Designing a minibinder against a DUF7716 protein

The surface the binder covers is rich in aspartates and glutamates, with a tryptophan on a strand and further aromatic residues close by. It belongs to a DUF7716 domain-containing protein from Variovorax paradoxus, and the binder is a helical protein of 79 residues. All structures and binding outcomes here are computational predictions, not measurements.

Target sequence: MANEILRMQKISLKEAIEEIENFKGWLYLSPPPWSVESEGFFYSTDVDLLPVDEKKIRDEFEAQGWKSTVSKEDIEDIIENTKNQIEDPSIDQLFEAFNFFYENDAYIEW

Starting binder: SPLSREERSRAAERVKRQLSPEKKAQLLQIHRDLVSGKISESEAASLVAEVLGEEYSEEDLIKIFERIVPRILRELKKQ

Predicted structure:
Amino acid sequence: MANEILRMQKISLKEAIEEIENFKGWLYLSPPPWSVESEGFFYSTDVDLLPVDEKKIRDEFEAQGWKSTVSKEDIEDIIENTKNQIEDPSIDQLFEAFNFFYENDAYIEW
Amino acid sequence: SPLSREERSRAAERVKRQLSPEKKAQLLQIHRDLVSGKISESEAASLVAEVLGEEYSEEDLIKIFERIVPRILRELKKQ
Repeated sequence: MANEILRMQKISLKEAIEEIENFKGWLYLSPPPWSVESEGFFYSTDVDLLPVDEKKIRDEFEAQGWKSTVSKEDIEDIIENTKNQIEDPSIDQLFEAFNFFYENDAYIEW
Repeated sequence: SPLSREERSRAAERVKRQLSPEKKAQLLQIHRDLVSGKISESEAASLVAEVLGEEYSEEDLIKIFERIVPRILRELKKQ
């Protein structure tokens, strides 16, 4: 597991949001508090995992200090929702929407 | 007990990947009927349960449904 994490492409949260079309799977971030510069990676597999296996992987990453956050699809939803409310939202607005979604399982209203 | 945000998100993607085009169309019609006020949230949950055949609670079904609809719509826009 540690060896696998070392091989993963590390990106900033800003890059994750701005280039979301290039990523798949589940986003893990360095420990909170977060910023647009927070480091993370996406993790995905080629096959669907049972929920128990997903939880095991999440727990192993979190034991190594990588916080489970949201899926690629959640990020796409957050971006789409924000763009429906704000023409050309800034990265700071998208980051605020990301944090709101993570904490509330809902979309921030602008 | 209700599913967590993460569990709902993972369930929504798992369910969506298994949907036939016919079932995707049924979910979109339920969404249109709900948004237009033709059916209530409770009626929508019952119809969604029939389409999905899943044993989620009504609360979880509605939340999963609300995640799946925009993802189906994004798929259609890419075509």

The binder meets the target with helices 1 and 4. In helix 1, Arg5 rests on the target's Phe101, Tyr102 and Asp105, while Glu6, Ser9 and Arg10 gather around the target's Trp26. Helix 4 presents arginines to an acidic stretch. Each round makes substitutions in the best design so far, the incumbent, and is judged against it.

Round 1 makes Q18K in helix 1, with K63R and F65M in helix 4. None of the old residues touches the target consistently. What happens?

Prediction: The modelled interaction gets stronger, and this variant becomes the incumbent. Arg63 forms a salt bridge with the target's Asp105 and hydrogen-bonds to its backbone, plausibly helped by arginine's reach. Lys18 only grazes target Asp48, and Met65 makes no lasting contact. Binder Arg10 also gains a hydrogen bond to target Tyr28, so no single change can claim the credit.

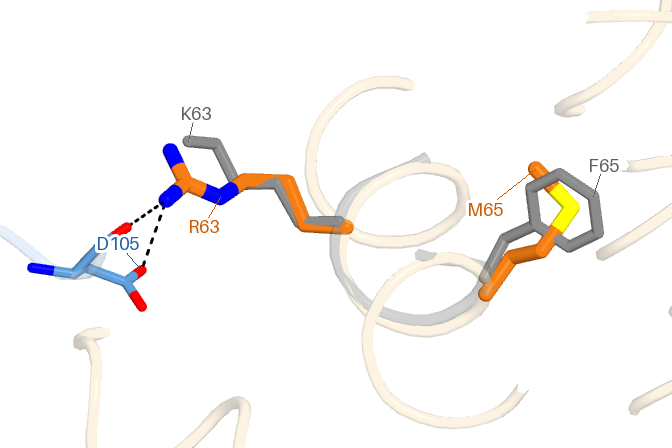
K63R and F65M with target Asp105, showing old side chains in gray, new ones in orange and target residues in blue. Each close-up shows one of several predicted models, with close polar atoms joined by dashes; the text counts only contacts that most of the models share.

Round 2 tries E6S and R14N in helix 1. Glu6 lies against the target's Trp26, pairs with Arg58 and hydrogen-bonds to Ser68; Arg14 pairs with target Glu54. Can shorter polar residues serve?

Prediction: The variant underperforms badly in silico, and no reliable binding arrangement emerges. Each substitution removes one partner of a salt bridge, a likely cause.

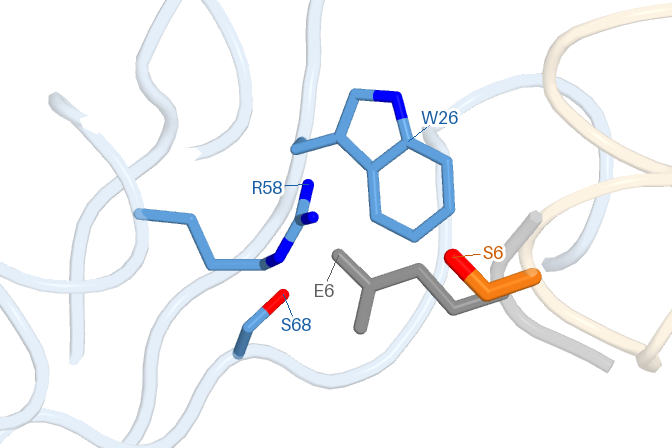
E6S beside target Trp26, Arg58 and Ser68.

Round 3 brings R63F and R67H to helix 4. Both arginines pair with the target's Asp105, and Arg67 also reaches its Asp74 and Phe101. How do rings fare here?

Prediction: The effect is strongly negative, and the binder cannot be placed with confidence. Rigid, largely uncharged rings probably make poor partners for these aspartates.

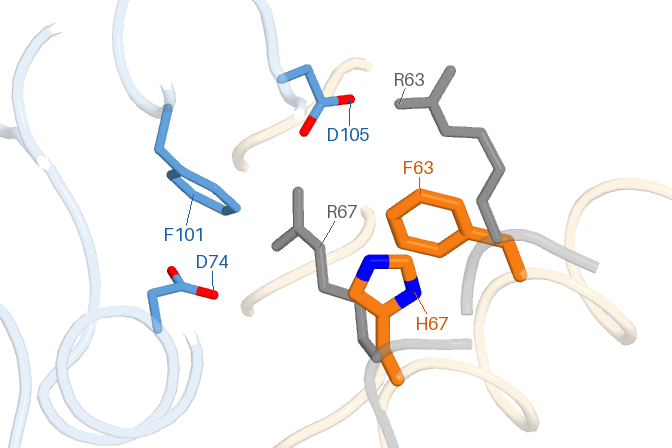
R67H and R63F near target Asp74, Phe101 and Asp105.

Round 4 combines E6Q, at the glutamate paired with target Arg58, and K16R, at a helix 1 lysine with no regular partner. What follows from two conservative substitutions?

Prediction: The modelled interaction gets much weaker. Gln6 still lies on the target's Trp26 and hydrogen-bonds to Arg58 and Ser68, but the salt bridge is gone, suggesting that charge matters as well as shape. Arg16 merely brushes target Glu73, and binder Arg10 and Arg63 lose hydrogen bonds.

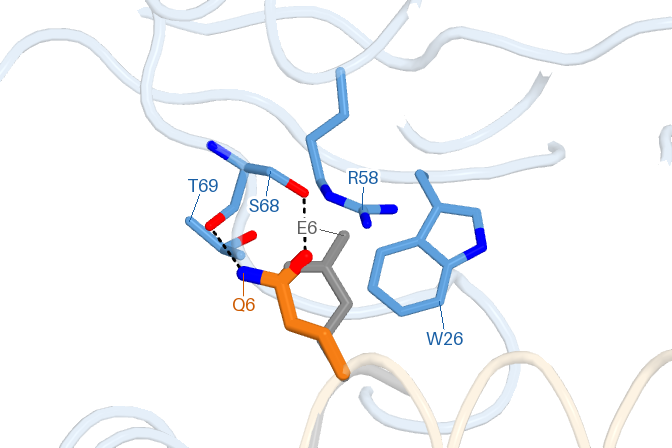
E6Q among target Trp26, Arg58, Ser68 and Thr69.

Round 5 makes R8I and S9H in helix 1. Arg8 pairs with the target's Asp105, while Ser9 touches its Trp26 and hydrogen-bonds to Asp74. What do isoleucine and histidine bring?

Prediction: The pair is computed to be highly unfavorable. Ile8 finds no partner, and His9 lies against target Trp26 and Ser71 without the bond to Asp74. Binder Arg5 and Arg14 lose contacts too, as though the larger residue at 9 displaces the helix.

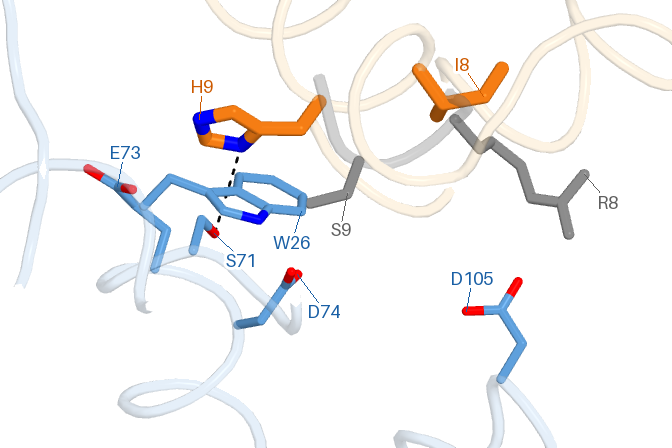
S9H and R8I with target Trp26, Ser71, Asp74 and Asp105.

Round 6 tries S9P and R10V. Both old residues lean on the target's Trp26, with Ser9 bonded to its Asp74 and Arg10 to its Tyr28. How does the design respond?

Prediction: It falls far short of the incumbent in silico, with no trustworthy model of the complex. Neither new side chain can hydrogen-bond, and proline may distort the helix.

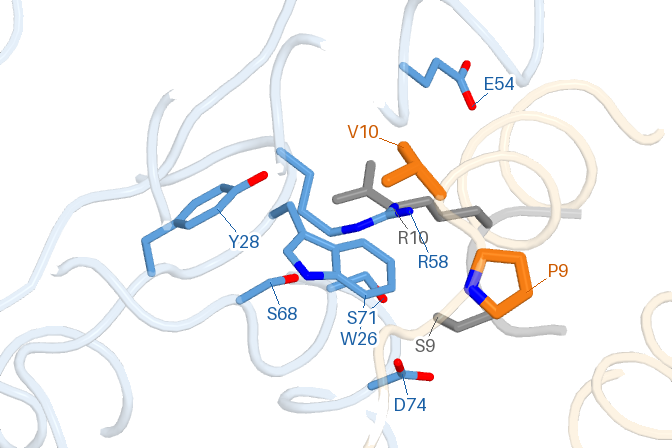
R10V and S9P near target Trp26, Tyr28 and Asp74.

Round 7 applies E6Y, R10V and E13V along helix 1. All three old residues border the target's Trp26, Glu13 only faintly, and Glu6 pairs with target Arg58. Does a less charged face suit the tryptophan?

Prediction: The effect is sharply negative. Tyr6 and Val10 both touch target Trp26, Tyr6 hydrogen-bonds to Arg58, and Val13 meets Glu73. This packing apparently cannot make up for the lost salt bridge to Arg58 and hydrogen bond to Tyr28.

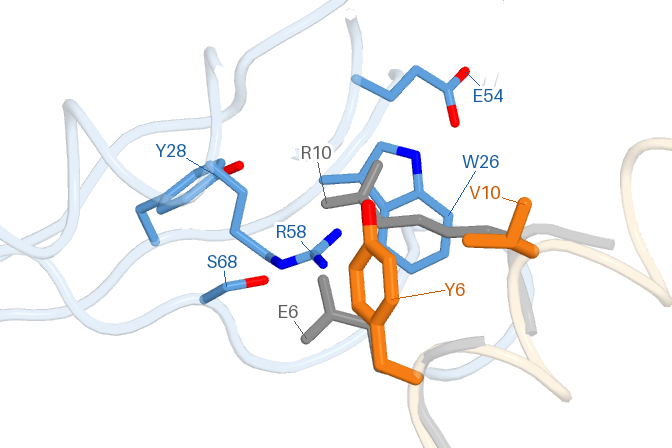
E6Y and R10V around target Trp26, Tyr28 and Arg58.

Round 8 makes E6G, K18I and R71P. Glu6 holds the target's Arg58, Lys18 skims its Asp48, and Arg71 in helix 4 rests on its Glu73 while pairing with Asp74 and Asp77. What is the result?

Prediction: The set is computed to be very unfavorable, and the binder's position becomes uncertain. Both contact helices lose salt-bridging residues, and glycine and proline tend to destabilize helices.

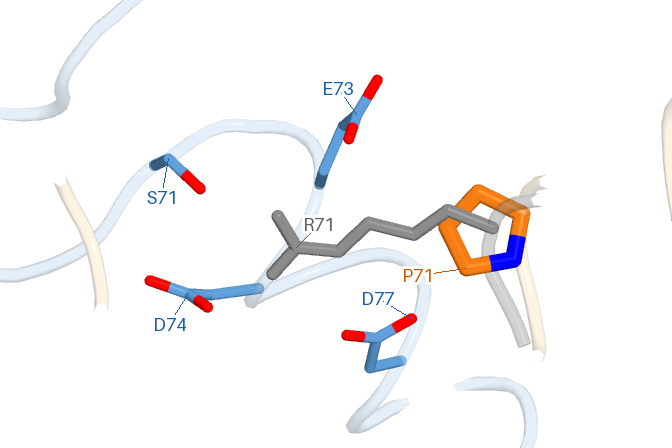
R71P, laid onto the incumbent's pose, with target Glu73, Asp74 and Asp77.

Round 9 introduces R71Y and R74D in helix 4. Arg71 pairs with the target's Asp74 and Asp77, and Arg74 with its Glu76, Asp77 and Glu80. Which way does this go?

Prediction: The variant underperforms by a wide margin in silico and yields no dependable pose. Two positive charges vanish, and the new aspartate would probably be repelled by this acidic stretch.

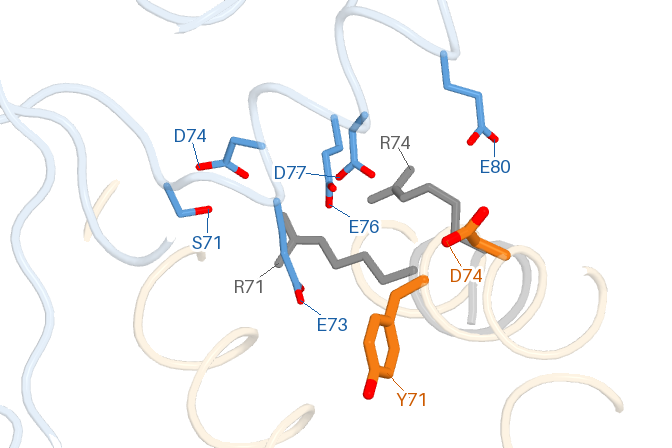
R74D and R71Y, laid onto the incumbent's pose, facing target Asp74, Glu76, Asp77 and Glu80.

Round 10 couples E13R with R74Y. Glu13 lightly touches the target's Trp26 and Ser71, whereas Arg74 sits among its carboxylates. Can a positive charge move from one helix to the other?

Prediction: The modelled interaction gets far weaker. Arg13 makes only glancing contacts, and Tyr74 has no stable partner. Binder Arg71 picks up target Glu76 but releases Asp74. An arginine seems useful only where it can actually reach an acid.

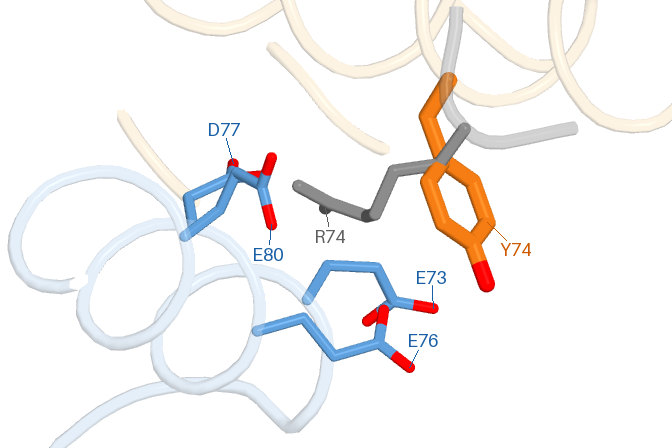
R74Y beside target Glu73, Glu76, Asp77 and Glu80.

Round 11 makes R17Q and R71E. Arg17 in helix 1 pairs with the target's Asp48, and Arg71 with its Asp74 and Asp77. What do glutamine and glutamate do here?

Prediction: Their effect is heavily negative, leaving no credible docked arrangement. Gln17 cannot form a salt bridge, and Glu71 would likely repel the target's aspartates.

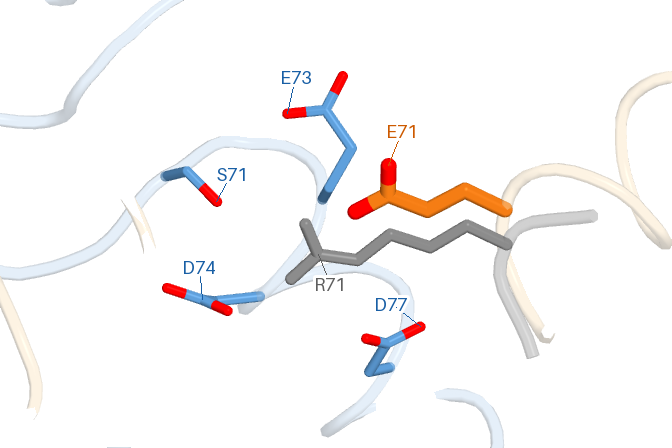
R71E near target Glu73, Asp74 and Asp77.

Round 12 tries E13F and R14E. Glu13 sits at the fringe of the target's Trp26, and Arg14 pairs with its Glu54. How do a new ring and a reversed charge add up?

Prediction: Together they are computed to be strongly unfavorable. Phe13 does settle against target Trp26 and Ser71, but Glu14 faces the like charge of Glu54. Binder Glu6 also loses target Trp26 and its salt bridge to Arg58, losses that plausibly outweigh the new packing.

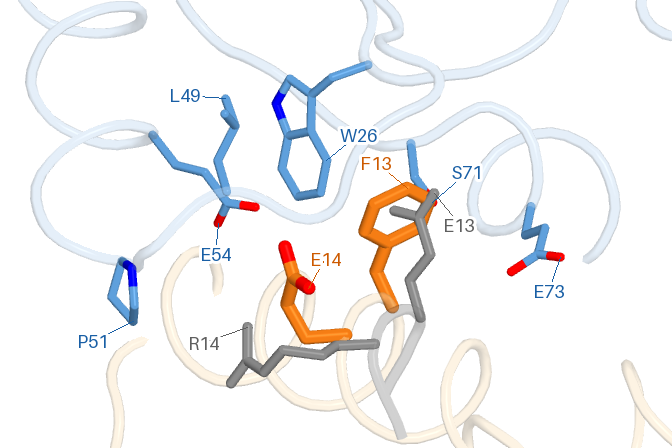
E13F and R14E with target Trp26, Pro51, Glu54 and Ser71.

Round 13 combines K16Y and R63K. Lys16 has no regular contact, while Arg63 holds the target's Asp105 by both side chain and backbone. Is lysine equivalent?

Prediction: The variant greatly underperforms in silico. Lys63 scarcely reaches target Asp105, Tyr16 stays uninvolved, and binder Arg10 loses target Tyr28. This fits a preference for arginine at 63, though Tyr16 could contribute.

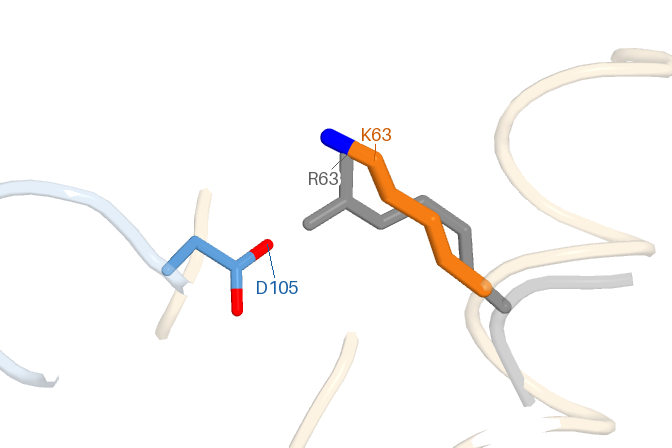
R63K next to target Asp105.

Round 14 makes R67V and R71N. Both arginines pair with the target's Asp74, with Arg67 also reaching Asp105 and Arg71 reaching Asp77. Will smaller neutral residues do?

Prediction: The modelled interaction gets considerably weaker. Val67 has no lasting contact, Asn71 keeps only target Glu73, and binder Arg5 lets go of target Tyr102. Leaving Asp74 without a charged partner may be the problem.

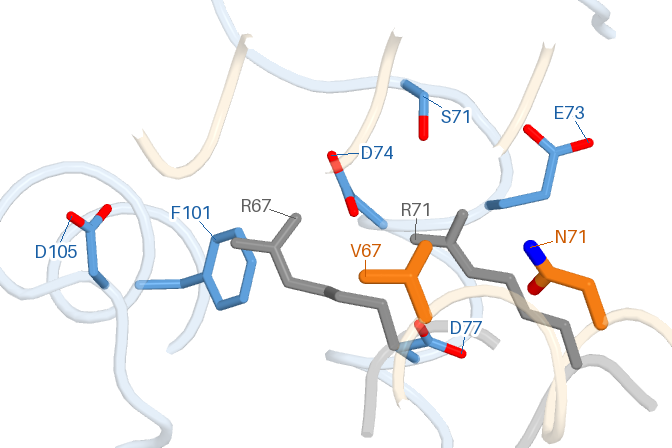
R71N and R67V with target Glu73, Asp74, Asp77 and Asp105.

Round 15 applies S9E, R63K and P70A. Ser9 bonds to the target's Asp74, Arg63 holds its Asp105, and Pro70 in helix 4 grazes its Asp77. What is the net effect?

Prediction: It is negative, though less so than in round 13. Glu9 hydrogen-bonds to target Ser71 but sits close to acidic Glu73 and Asp74. Lys63 keeps the backbone bond to Asp105 without the salt bridge, and Ala70 changes little. Repulsion and lost pairing are the likely costs.

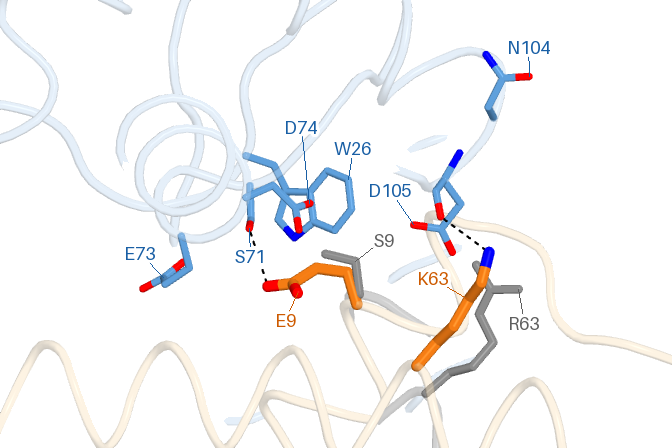
S9E and R63K with target Trp26, Ser71, Glu73, Asp74 and Asp105.

Round 16 tries P70K and R71I. Pro70 hardly meets the target's Asp77, while Arg71 pairs with both Asp74 and Asp77. Can the charge shift by one position?

Prediction: The shift is computed to be very unfavorable. Lys70 does pair with target Asp77 and Glu80, but Ile71 only touches Glu73, and binder Arg5 loses target Thr69 and Tyr102. The new salt bridges apparently do not replace those of Arg71.

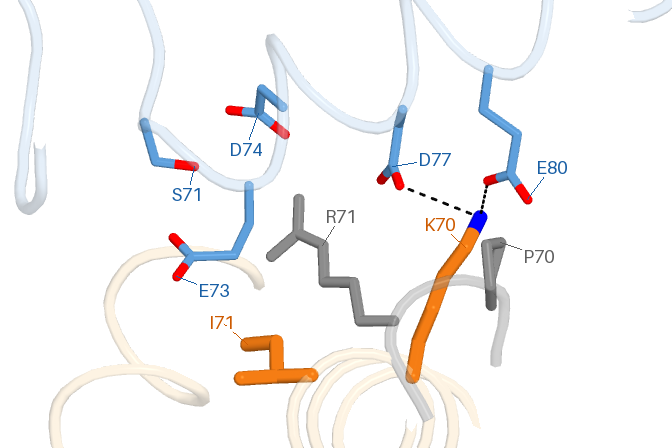
R71I and P70K near target Glu73, Asp74, Asp77 and Glu80.

Round 17 makes E6M, R10Y and R74H. Glu6 and Arg10 flank the target's Trp26, and Arg74 pairs with its Glu76, Asp77 and Glu80. How do these replacements compare?

Prediction: They underperform severely in silico, and the complex cannot be modelled with any certainty. Losing charged contacts on both helices is a likely explanation.

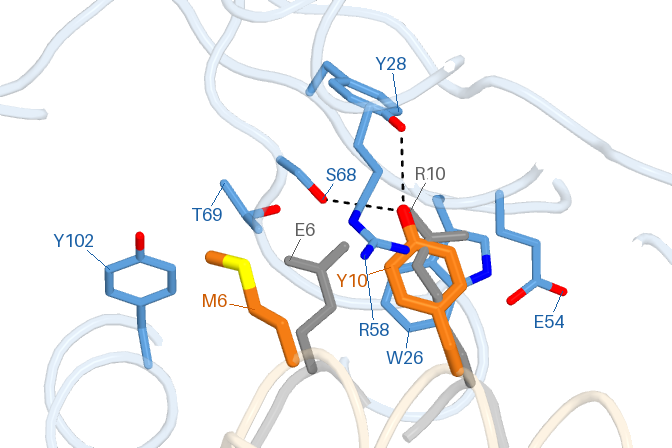
R10Y and E6M around target Trp26, Tyr28, Arg58 and Ser68.

Round 18 combines R8K and R67L. Both arginines pair with the target's Asp105, and Arg67 also engages its Asp74 and Phe101. What comes of lysine and leucine?

Prediction: The modelled interaction gets stronger, giving a new incumbent. Lys8 keeps the salt bridge to target Asp105, while Leu67 just brushes Asp74 and Asp77. The contacts do not explain the gain. Arg67 may be dispensable because Arg63 and Arg71 serve the same aspartates; rounds 3 and 14 each removed one of those as well.

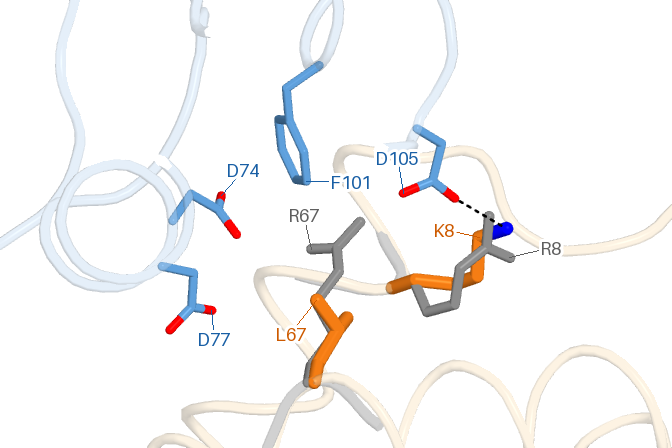
R67L and R8K with target Asp74, Asp77, Phe101 and Asp105.

Round 19 makes S4T, in the loop before helix 1, and L47R, in helix 3. Neither old residue has a steady partner on the target. Do such positions matter?

Prediction: The effect is positive, and both substitutions are kept. Neither new residue engages the target. Binder Arg14 gains packing against target Pro51, while Arg71 loses its packing against Asp77. Any benefit is presumably indirect, and the contacts leave it unexplained.

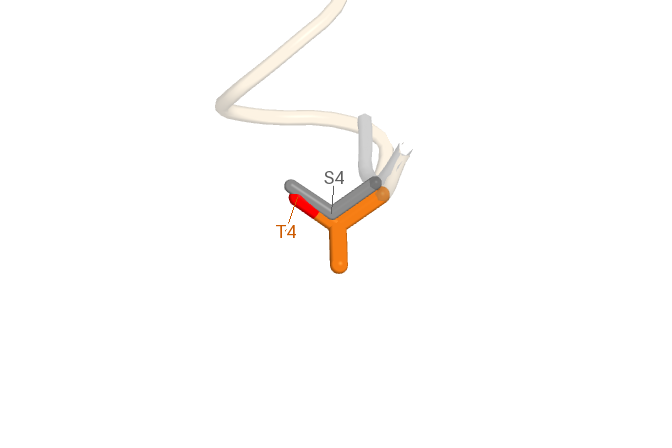
S4T, with no target residue near enough to be drawn.

The best design overall comes from round 19 and carries S4T, R8K, Q18K, L47R, K63R, F65M and R67L. It far outperforms the starting binder in silico, and its interface is predicted with confidence.

Final binder: SPLTREEKSRAAERVKRKLSPEKKAQLLQIHRDLVSGKISESEAASRVAEVLGEEYSEEDLIRIMELIVPRILRELKKQ

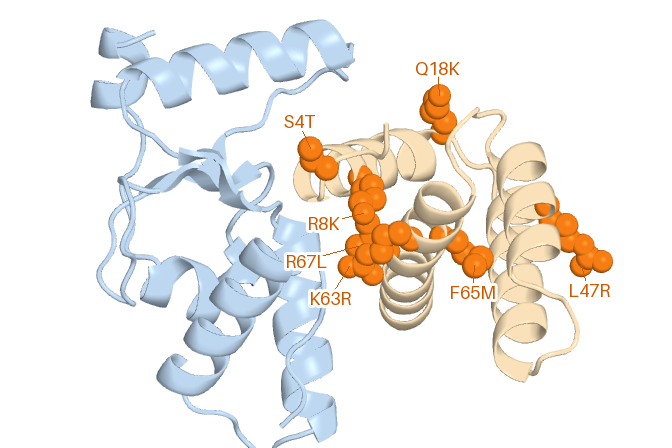
The final complex, with the target in pale blue, the binder in pale orange and side chains that differ from the start as orange spheres.

What does this target want from a binder? Since substitutions always come in groups, the preferences are inferences. On helix 1, the predictions favor glutamate at 6 for target Arg58, a small serine at 9 for Asp74, and arginine at 10 for Tyr28, all set against the target's Trp26. They also favor a positive residue at 8 for target Asp105, and arginines at 14 and 17 for Glu54 and Asp48. Binder Arg5, never substituted, rests on target Phe101 and Tyr102 in the final model.

On helix 4, the predictions favor arginine at 63 for target Asp105, at 71 for Asp74 and Asp77, and at 74 for Glu76, Asp77 and Glu80. Position 67 accepts leucine when those arginines remain. The predictions argue against neutralizing Glu6, placing acids at 9, 14, 71 or 74, introducing proline or glycine at the helical contact positions, and trading well-placed salt bridges for hydrophobic packing.